Q: Which surface of the target does the binder cover?

A: The modelled site on this Chloroflexota acylphosphatase spans one helix, the glycine-rich loop before it and the C-terminal tail. All structures and binding outcomes here are computed predictions, not measurements.

Q: The target sequence is: MSQSDHTPTQELLALVTGYVQGVGFRYFAVQSALSLGLHGFARNESNGDVTIVAQGARPALEHLLVLLRQGPPAAEVEEVHTTWREPTEHFSGFHVRW

The starting minibinder is: EEEEELTEEEEELVRALRESLGGDARELRSLARIRRRLERNPEDPEGEERYMKVLAAAWWRIYLRGVRMGLSPSLAARRTDRFIEEQMR

Structure prediction before any mutation:
């Protein structure tokens, strides 16, 4: 029960490339983000990439990036392209987007 | 006939995997029940978060069951995706 820090909510957009679909990447992202207290979603893109949008404290988002670069055991992550932006929508929870 | 290149060990693993489907089926039915509840109560963000936790946990349990039965990580992940997606359409 530390006092609340003055860490504003930030938004991370991560585009994950490589062999990253059909390997449980979205579910890995859900589990990882929820363990870090982050909100947002993971979505497969038609071009084979996975998009992660995550909101929360900057240190948790940086930790998420480390996990995304590793990926789940079956994934072969090539790159994680990151964009930091202001949230325009606030998510509750972290979920697989259909 | 190139379609039947599984070894005897792989065939035994596939048989054991089919026998473990009972556990996977129970997990998928549980997920379907939770989703049906959410459809009746669409303004429930706590319920949605709980569903995503259960869904992610189910994915990993089914995946690990496949790996424990001897599937490669890649095959286990593809099998798990297929089970989840077929039941959750």

Each candidate edits the best binder so far, the parent sequence. Is complex formation favoured or disfavoured by Lys53Arg/Glu85Asp?

A: The starting binder has no reliable placement, so its contacts are unknown. Formation is predicted to be favoured, and both edits stay. Arg53 rests against target Leu34, while Asp85 forms a salt bridge with target Arg26 and a hydrogen bond to Trp98. Either edit could be anchoring the binder.

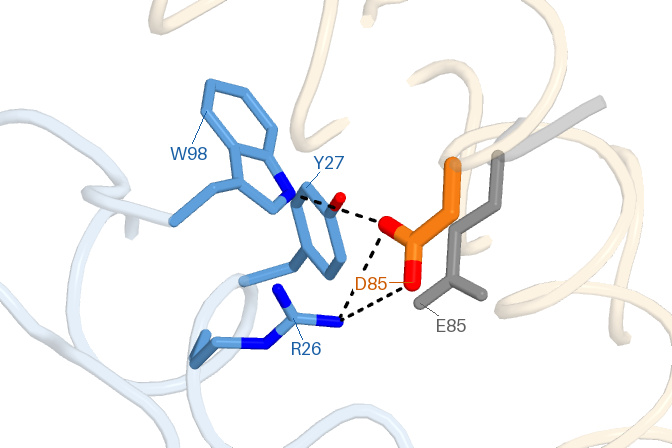
Glu85Asp near target Arg26, Tyr27 and Trp98, with the old side chain gray, the new orange and target residues blue. Throughout, dashed lines are the polar contacts of just the one model drawn; the text counts only contacts that most of the models share.

Q: Is the Leu55Tyr/Asp81Tyr candidate a weaker or stronger partner?

A: Leu55 touches target Tyr27; Asp81 pairs with target Arg26 and hydrogen-bonds to the Gly22 backbone. The prediction is much weaker, with no dependable placement. Lost charge or added bulk could be responsible.

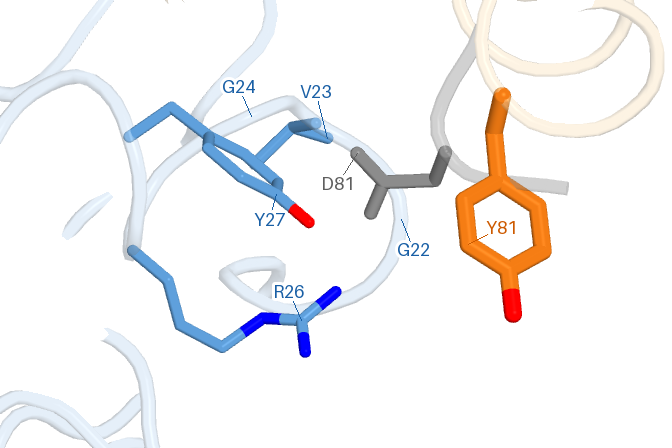
Asp81Tyr overlaid on the parent pose, near target Gly22 and Arg26.

Q: Is Ala77Glu/Asp81Arg bad news for binding?

A: Ala77 lies against target Val23, and Asp81 holds target Gly22 and Arg26. Yes, very bad news in the prediction. No clear pose emerges; plausibly the new arginine repels target Arg26.

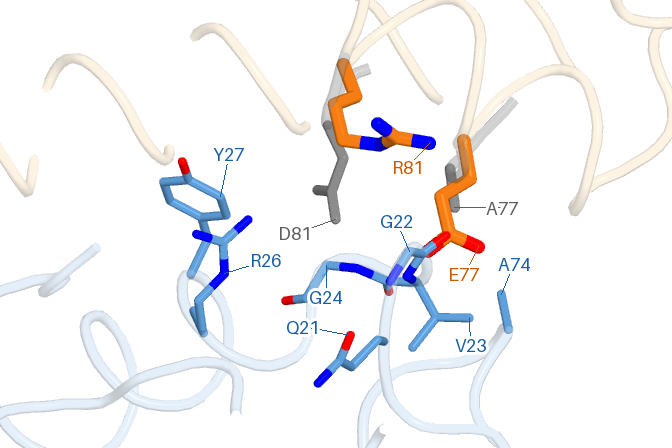
Ala77Glu/Asp81Arg overlaid on the parent pose, near target Val23 and Arg26.

Q: Does Gly22Thr/Arg53Val/Ala77Lys/Asp85Glu favour or disfavour the complex?

A: Binder Gly22 has no lasting contact; the others meet target Leu34, Val23, and Arg26 with Trp98, respectively. The modelled complex is strongly disfavoured and its geometry uncertain. Lysine may crowd target Val23, but both earlier edits are also lost.

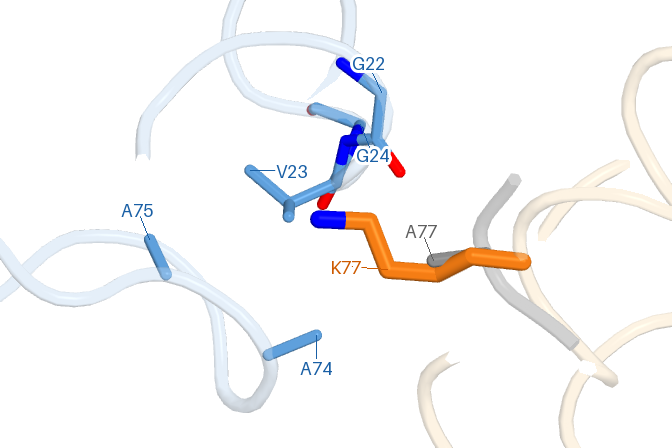
Ala77Lys overlaid on the parent pose, near target Val23 and Ala74.

Q: Does Arg53Tyr/Ala56Trp/Trp60Leu/Pro73Glu make a weaker or stronger partner?

A: Arg53 touches target Leu34, and Ala56 grazes the target helix. Trp60 hydrogen-bonds to target Gln31 and meets target Pro72 and Pro73, while the binder's own Pro73 brushes target Ala74. Weaker, the prediction suggests, with no trustworthy pose. Leucine cannot keep that hydrogen bond, and tryptophan may overfill position 56.

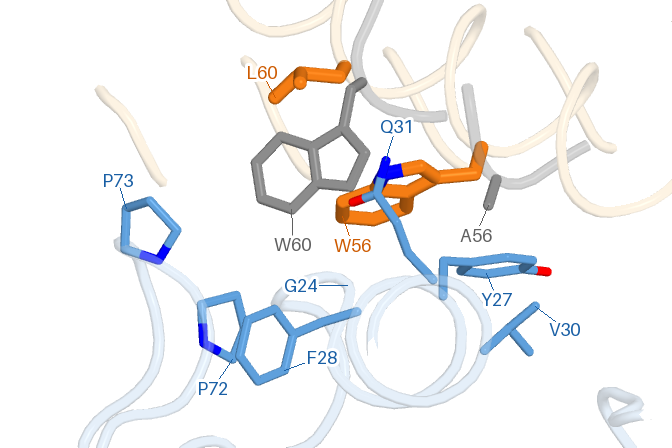
Ala56Trp/Trp60Leu overlaid on the parent pose, near target Gln31, Pro72 and Pro73.

Q: Is Glu43Asp/Met52Gln/Ile84Leu bad news?

A: Glu43, in a loop, has no stable target contact; Met52 touches target His95, and Ile84 target Tyr27. No, it's very good news for predicted binding, and this becomes the parent sequence. Gln52 reaches target Phe94 as well as His95, Leu84 keeps its partner, and Asp43 stays free. Binder Asp81 gains a hydrogen bond to the target's Gly24 backbone. Better seating on tail and loop may explain it, though no edit is isolated.

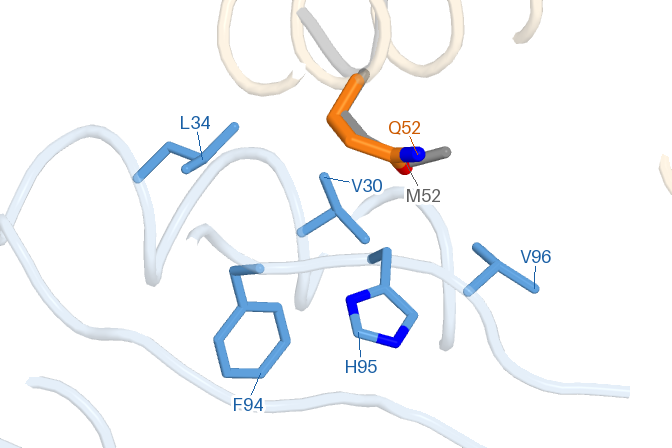
Met52Gln near target Phe94 and His95.

Q: Is complex formation favoured or disfavoured by Ala56Val?

A: Ala56, in the second helix, sits against target Gln31. Favoured, by prediction, and the edit is kept. Val56 covers target Val30 too, and binder Gln52 and Leu55 reach target Val96, although Trp59 leaves target Val23 and Asp85 loses a hydrogen bond to target Tyr27. Valine probably fills spare room against the helix.

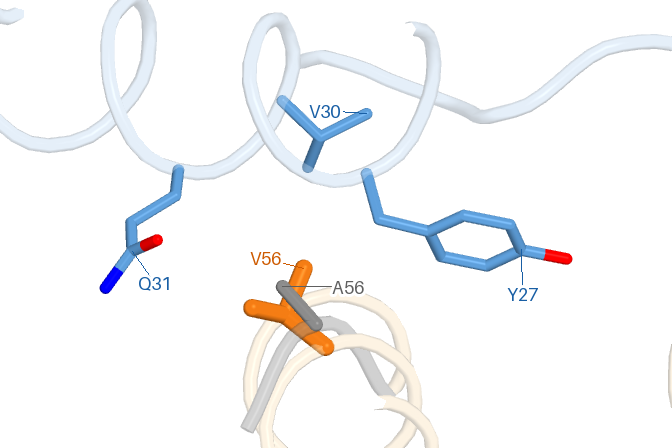
Ala56Val near target Tyr27, Val30 and Gln31.

Q: Is the Asp81Phe candidate weaker or stronger?

A: Asp81, in the third helix, bonds to target Arg26 and the backbone of Gly22 and Gly24. Far weaker, as computed, with no settled placement. Phenylalanine offers neither charge nor hydrogen-bonding oxygens, which this site apparently needs.

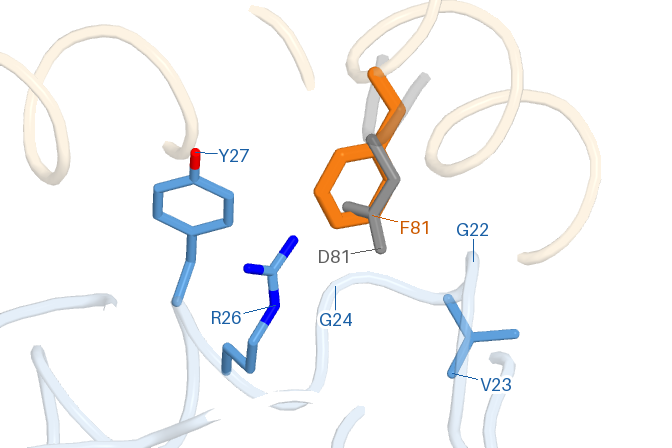
Asp81Phe near target Gly22, Gly24 and Arg26.

Q: Is Leu55Phe/Val56Ile/Arg78Tyr/Arg89Val bad news?

A: Leu55 touches target Tyr27, Val96 and Trp98; Val56 meets target Val30 and Gln31; Arg78 bonds backbone to backbone with target Gly22; Arg89 is unengaged. Yes, predicted binding suffers greatly. Those contacts persist, and Ile56 adds target Tyr27, but binder Arg53 leaves target Leu34 and Gln52 shifts its hydrogen bond from target Val96 to Phe94. The contacts don't explain so large a loss.

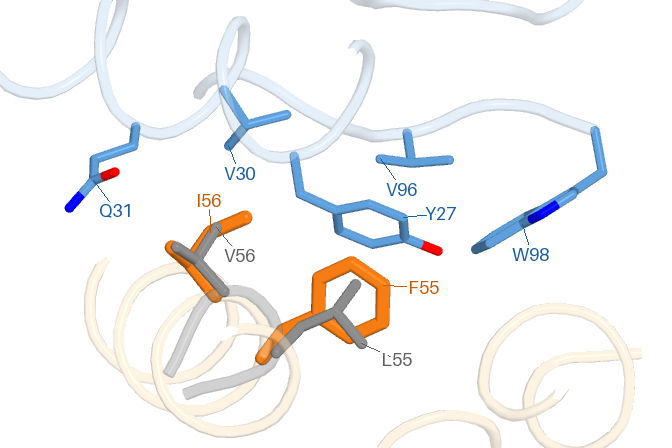
Leu55Phe/Val56Ile near target Tyr27, Val30 and Trp98.

Q: Does Pro45Glu/Glu48Met/Glu49Val/Ser74Ala favour or disfavour the complex?

A: Pro45, Glu48 and Ser74 skim target Ser92, His95 and Gly22, respectively, and Glu49 rests on target Leu34. The prediction favours it, and all four carry forward. Met48 lies along target Ser92, Gly93 and His95; Val49 and Ala74 keep the old partners, and Glu45 has none. Binder Arg35 and Pro42 also reach the tail, while Gln52 and Leu55 give up some contacts there. Replacing charges with nonpolar side chains may improve packing.

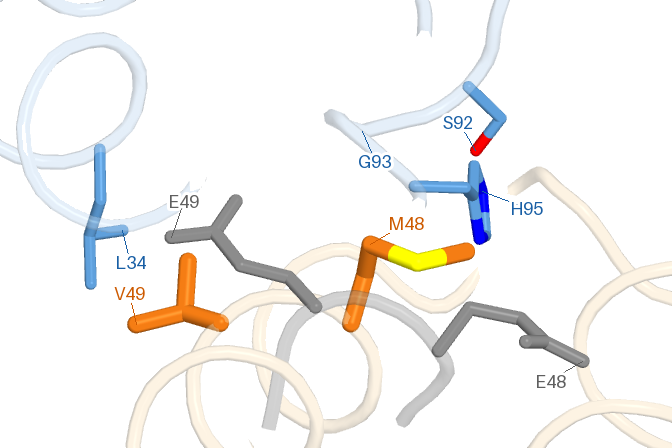
Glu48Met/Glu49Val near target Leu34, Ser92, Gly93 and His95.

Q: Does Leu55Val/Trp60Tyr/Asp81Met/Met88Val give a weaker or stronger partner?

A: In order, the old residues engage target Tyr27, Gln31, the glycine-rich loop with Arg26, and Trp98. Much weaker is the prediction, without a reliable pose. Losing the aspartate could suffice, and the valines may also leave gaps.

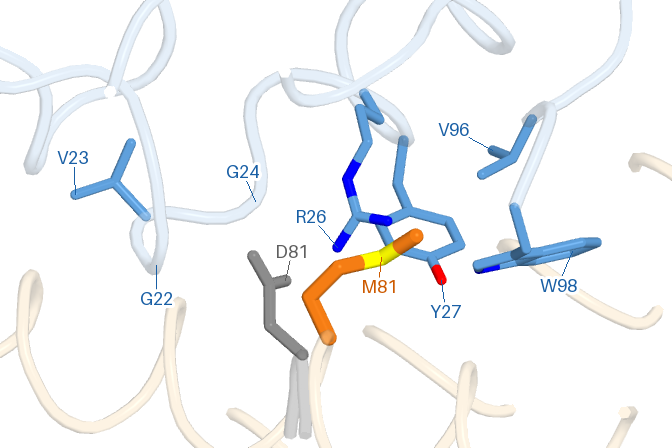
Asp81Met overlaid on the parent pose, near target Gly22, Gly24 and Arg26.

Q: Is Gln52Phe/Ala77Ser/Asp81Thr/Leu84Trp bad news?

A: Gln52 touches target Val30 and Leu34 and bonds to the Phe94 backbone. Ala77 meets target Val23, Asp81 the target loop and Arg26, and Leu84 target Tyr27. Yes, very bad for modelled binding, and the placement is unresolved. Lost polar bonds and oversized rings are both plausible causes.

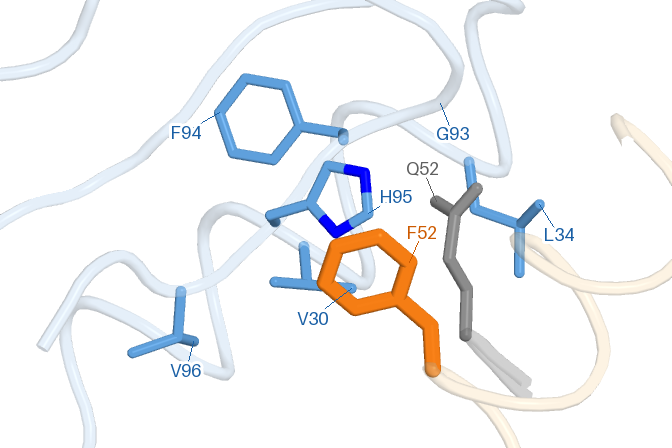
Gln52Phe overlaid on the parent pose, near target Val30, Leu34 and Phe94.

Q: Is formation favoured or disfavoured by Asp81Thr alone?

A: Asp81 links target Gly22, Gly24 and Arg26. Strongly disfavoured, the prediction says. Thr81 keeps the hydrogen bond to target Gly24 but loses the one to Gly22 and the salt bridge. Gains by binder Trp60 and Asp85 don't compensate, suggesting that a hydroxyl cannot replace the carboxylate.

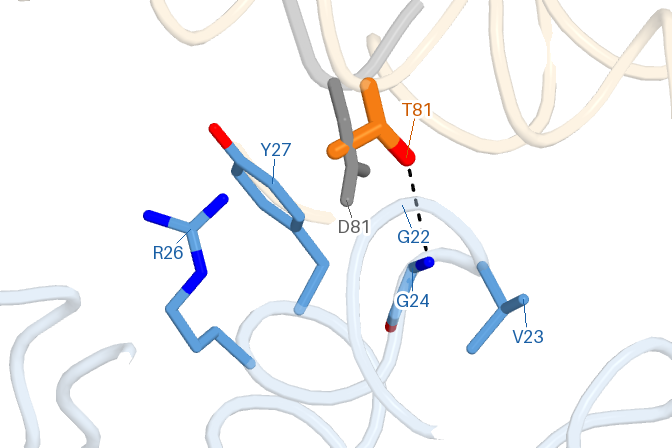
Asp81Thr near target Gly22, Gly24 and Arg26.

Q: Is the Arg68Ala candidate weaker or stronger?

A: Arg68, in the second helix, has no persistent target contact. Apparently neither, as modelled, so the parent sequence stands. Alanine is equally unengaged, probably because the position lies outside the interface.

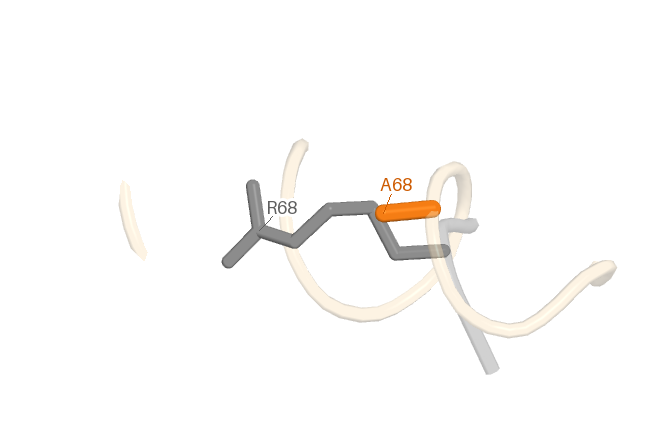
Arg68Ala, with no target residue close enough to draw.

Q: Is Val49Glu/Tyr51Phe bad news?

A: Val49 rests on target Leu34, and Tyr51 grazes target His95 and Trp98. Yes, predicted binding worsens. Glu49 only brushes its partner, Phe51 loses contact, and binder Met48 comes off the target tail. That lost packing may be the cause, but either edit could trigger it.

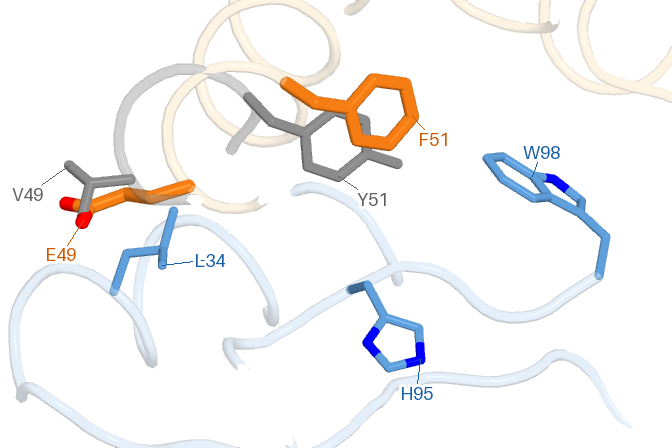
Val49Glu/Tyr51Phe near target Leu34, His95 and Trp98.

Q: Does Arg53Pro/Val56His/Met88Trp favour or disfavour the complex?

A: Arg53 now skims target Leu34, Val56 meets target Val30 and Gln31, and Met88 target Trp98. The computed complex is heavily disfavoured, with no convincing arrangement. Proline may disrupt the second helix, and the larger rings may not fit.

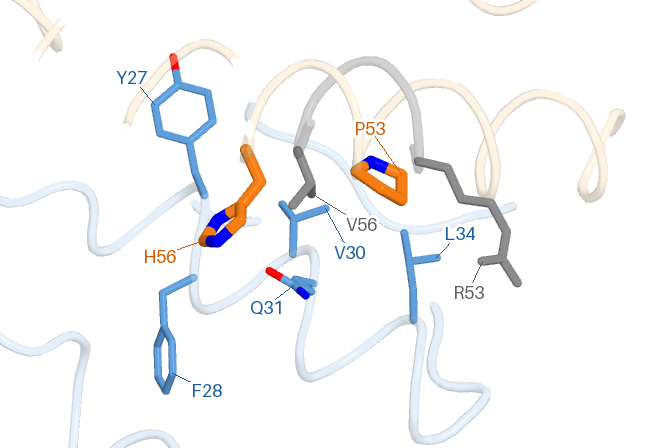
Arg53Pro/Val56His overlaid on the parent pose, near target Val30, Gln31 and Leu34.

Q: Does Val49Glu/Ala57Ser make a weaker or stronger partner?

A: Val49 touches target Leu34, while Ala57 has no regular partner. Neither, by prediction, and the edits are not kept. Glu49 still lies against that leucine, presumably through its methylene groups, and Ser57 stays free. This shifts suspicion for the earlier loss toward Tyr51Phe.

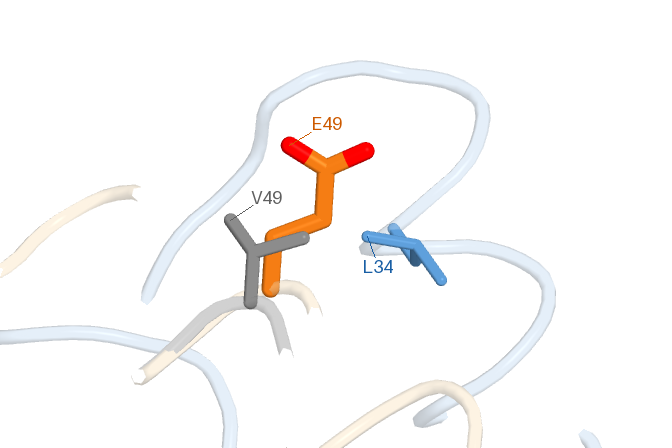
Val49Glu near target Leu34.

Q: Is Glu12Ala/Glu46Arg/Tyr51Phe bad news?

A: Neither glutamate holds the target, and Tyr51 lightly touches target His95 and Trp98. Yes, binding is expected to weaken. None of the new residues makes lasting contact, and binder Met48 again leaves the tail. Both Tyr51Phe candidates share this pattern, so the hydroxyl may help position that region, though the edit never appears alone.

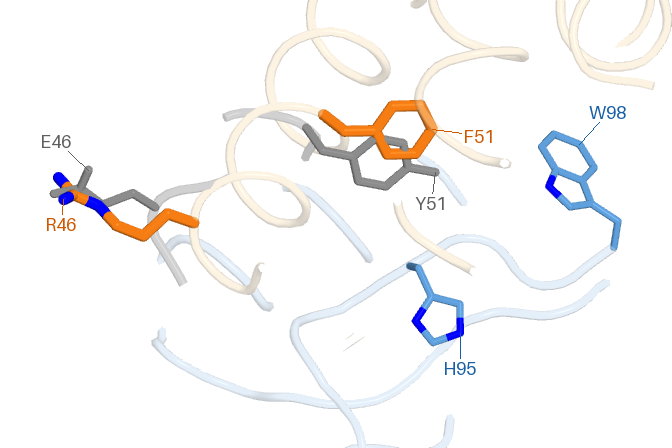
Glu46Arg/Tyr51Phe with target His95 and Trp98.

Q: Which design comes out best overall?

A: The parent sequence carrying Glu43Asp/Pro45Glu/Glu48Met/Glu49Val/Met52Gln/Lys53Arg/Ala56Val/Ser74Ala/Ile84Leu/Glu85Asp. It is predicted to bind far better than the start, with a confidently modelled interface.

Its sequence is: EEEEELTEEEEELVRALRESLGGDARELRSLARIRRRLERNPDDEEGMVRYQRVLVAAWWRIYLRGVRMGLSPALAARRTDRFLDEQMR

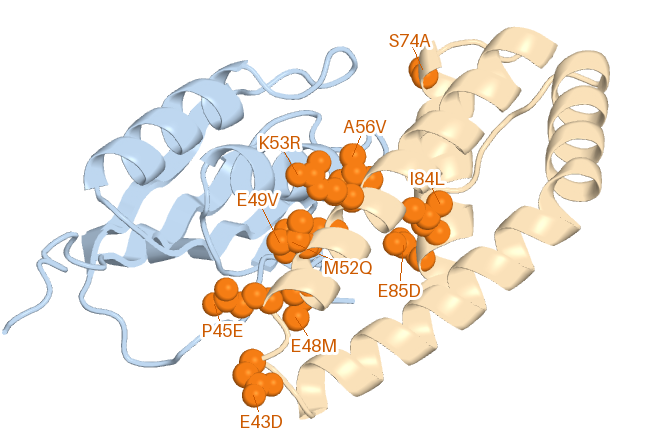
The final complex, with the target pale blue, the binder pale orange and side chains that differ from the start as orange spheres.

Q: What does this target want from a binder?

A: Most clearly, the predictions favour aspartate at binder position 81, pairing with target Arg26 and accepting hydrogen bonds from the Gly22 and Gly24 backbone. Every candidate replacing it fares far worse. Binder Asp85 also engages that arginine, while the Arg78 backbone and small Ala77 meet the loop.

Along the target helix, they favour nonpolar packing: binder Val56 against target Val30 and Gln31, and binder Leu55, Trp59 and Leu84 around target Tyr27. Binder Trp60 adds a hydrogen bond to target Gln31. At the tail, they favour binder Met48 for packing, Gln52 for a backbone hydrogen bond and probably Tyr51 in support, with Arg35 and Met88 against target Trp98. Apart from Asp81 and Val56, these preferences rest on grouped edits or contacts alone.

The predictions argue against removing the carboxylate at binder position 81 and, less certainly, against charge at 77, rings at 52 or 56, proline at 53 and losing the hydroxyl at 51.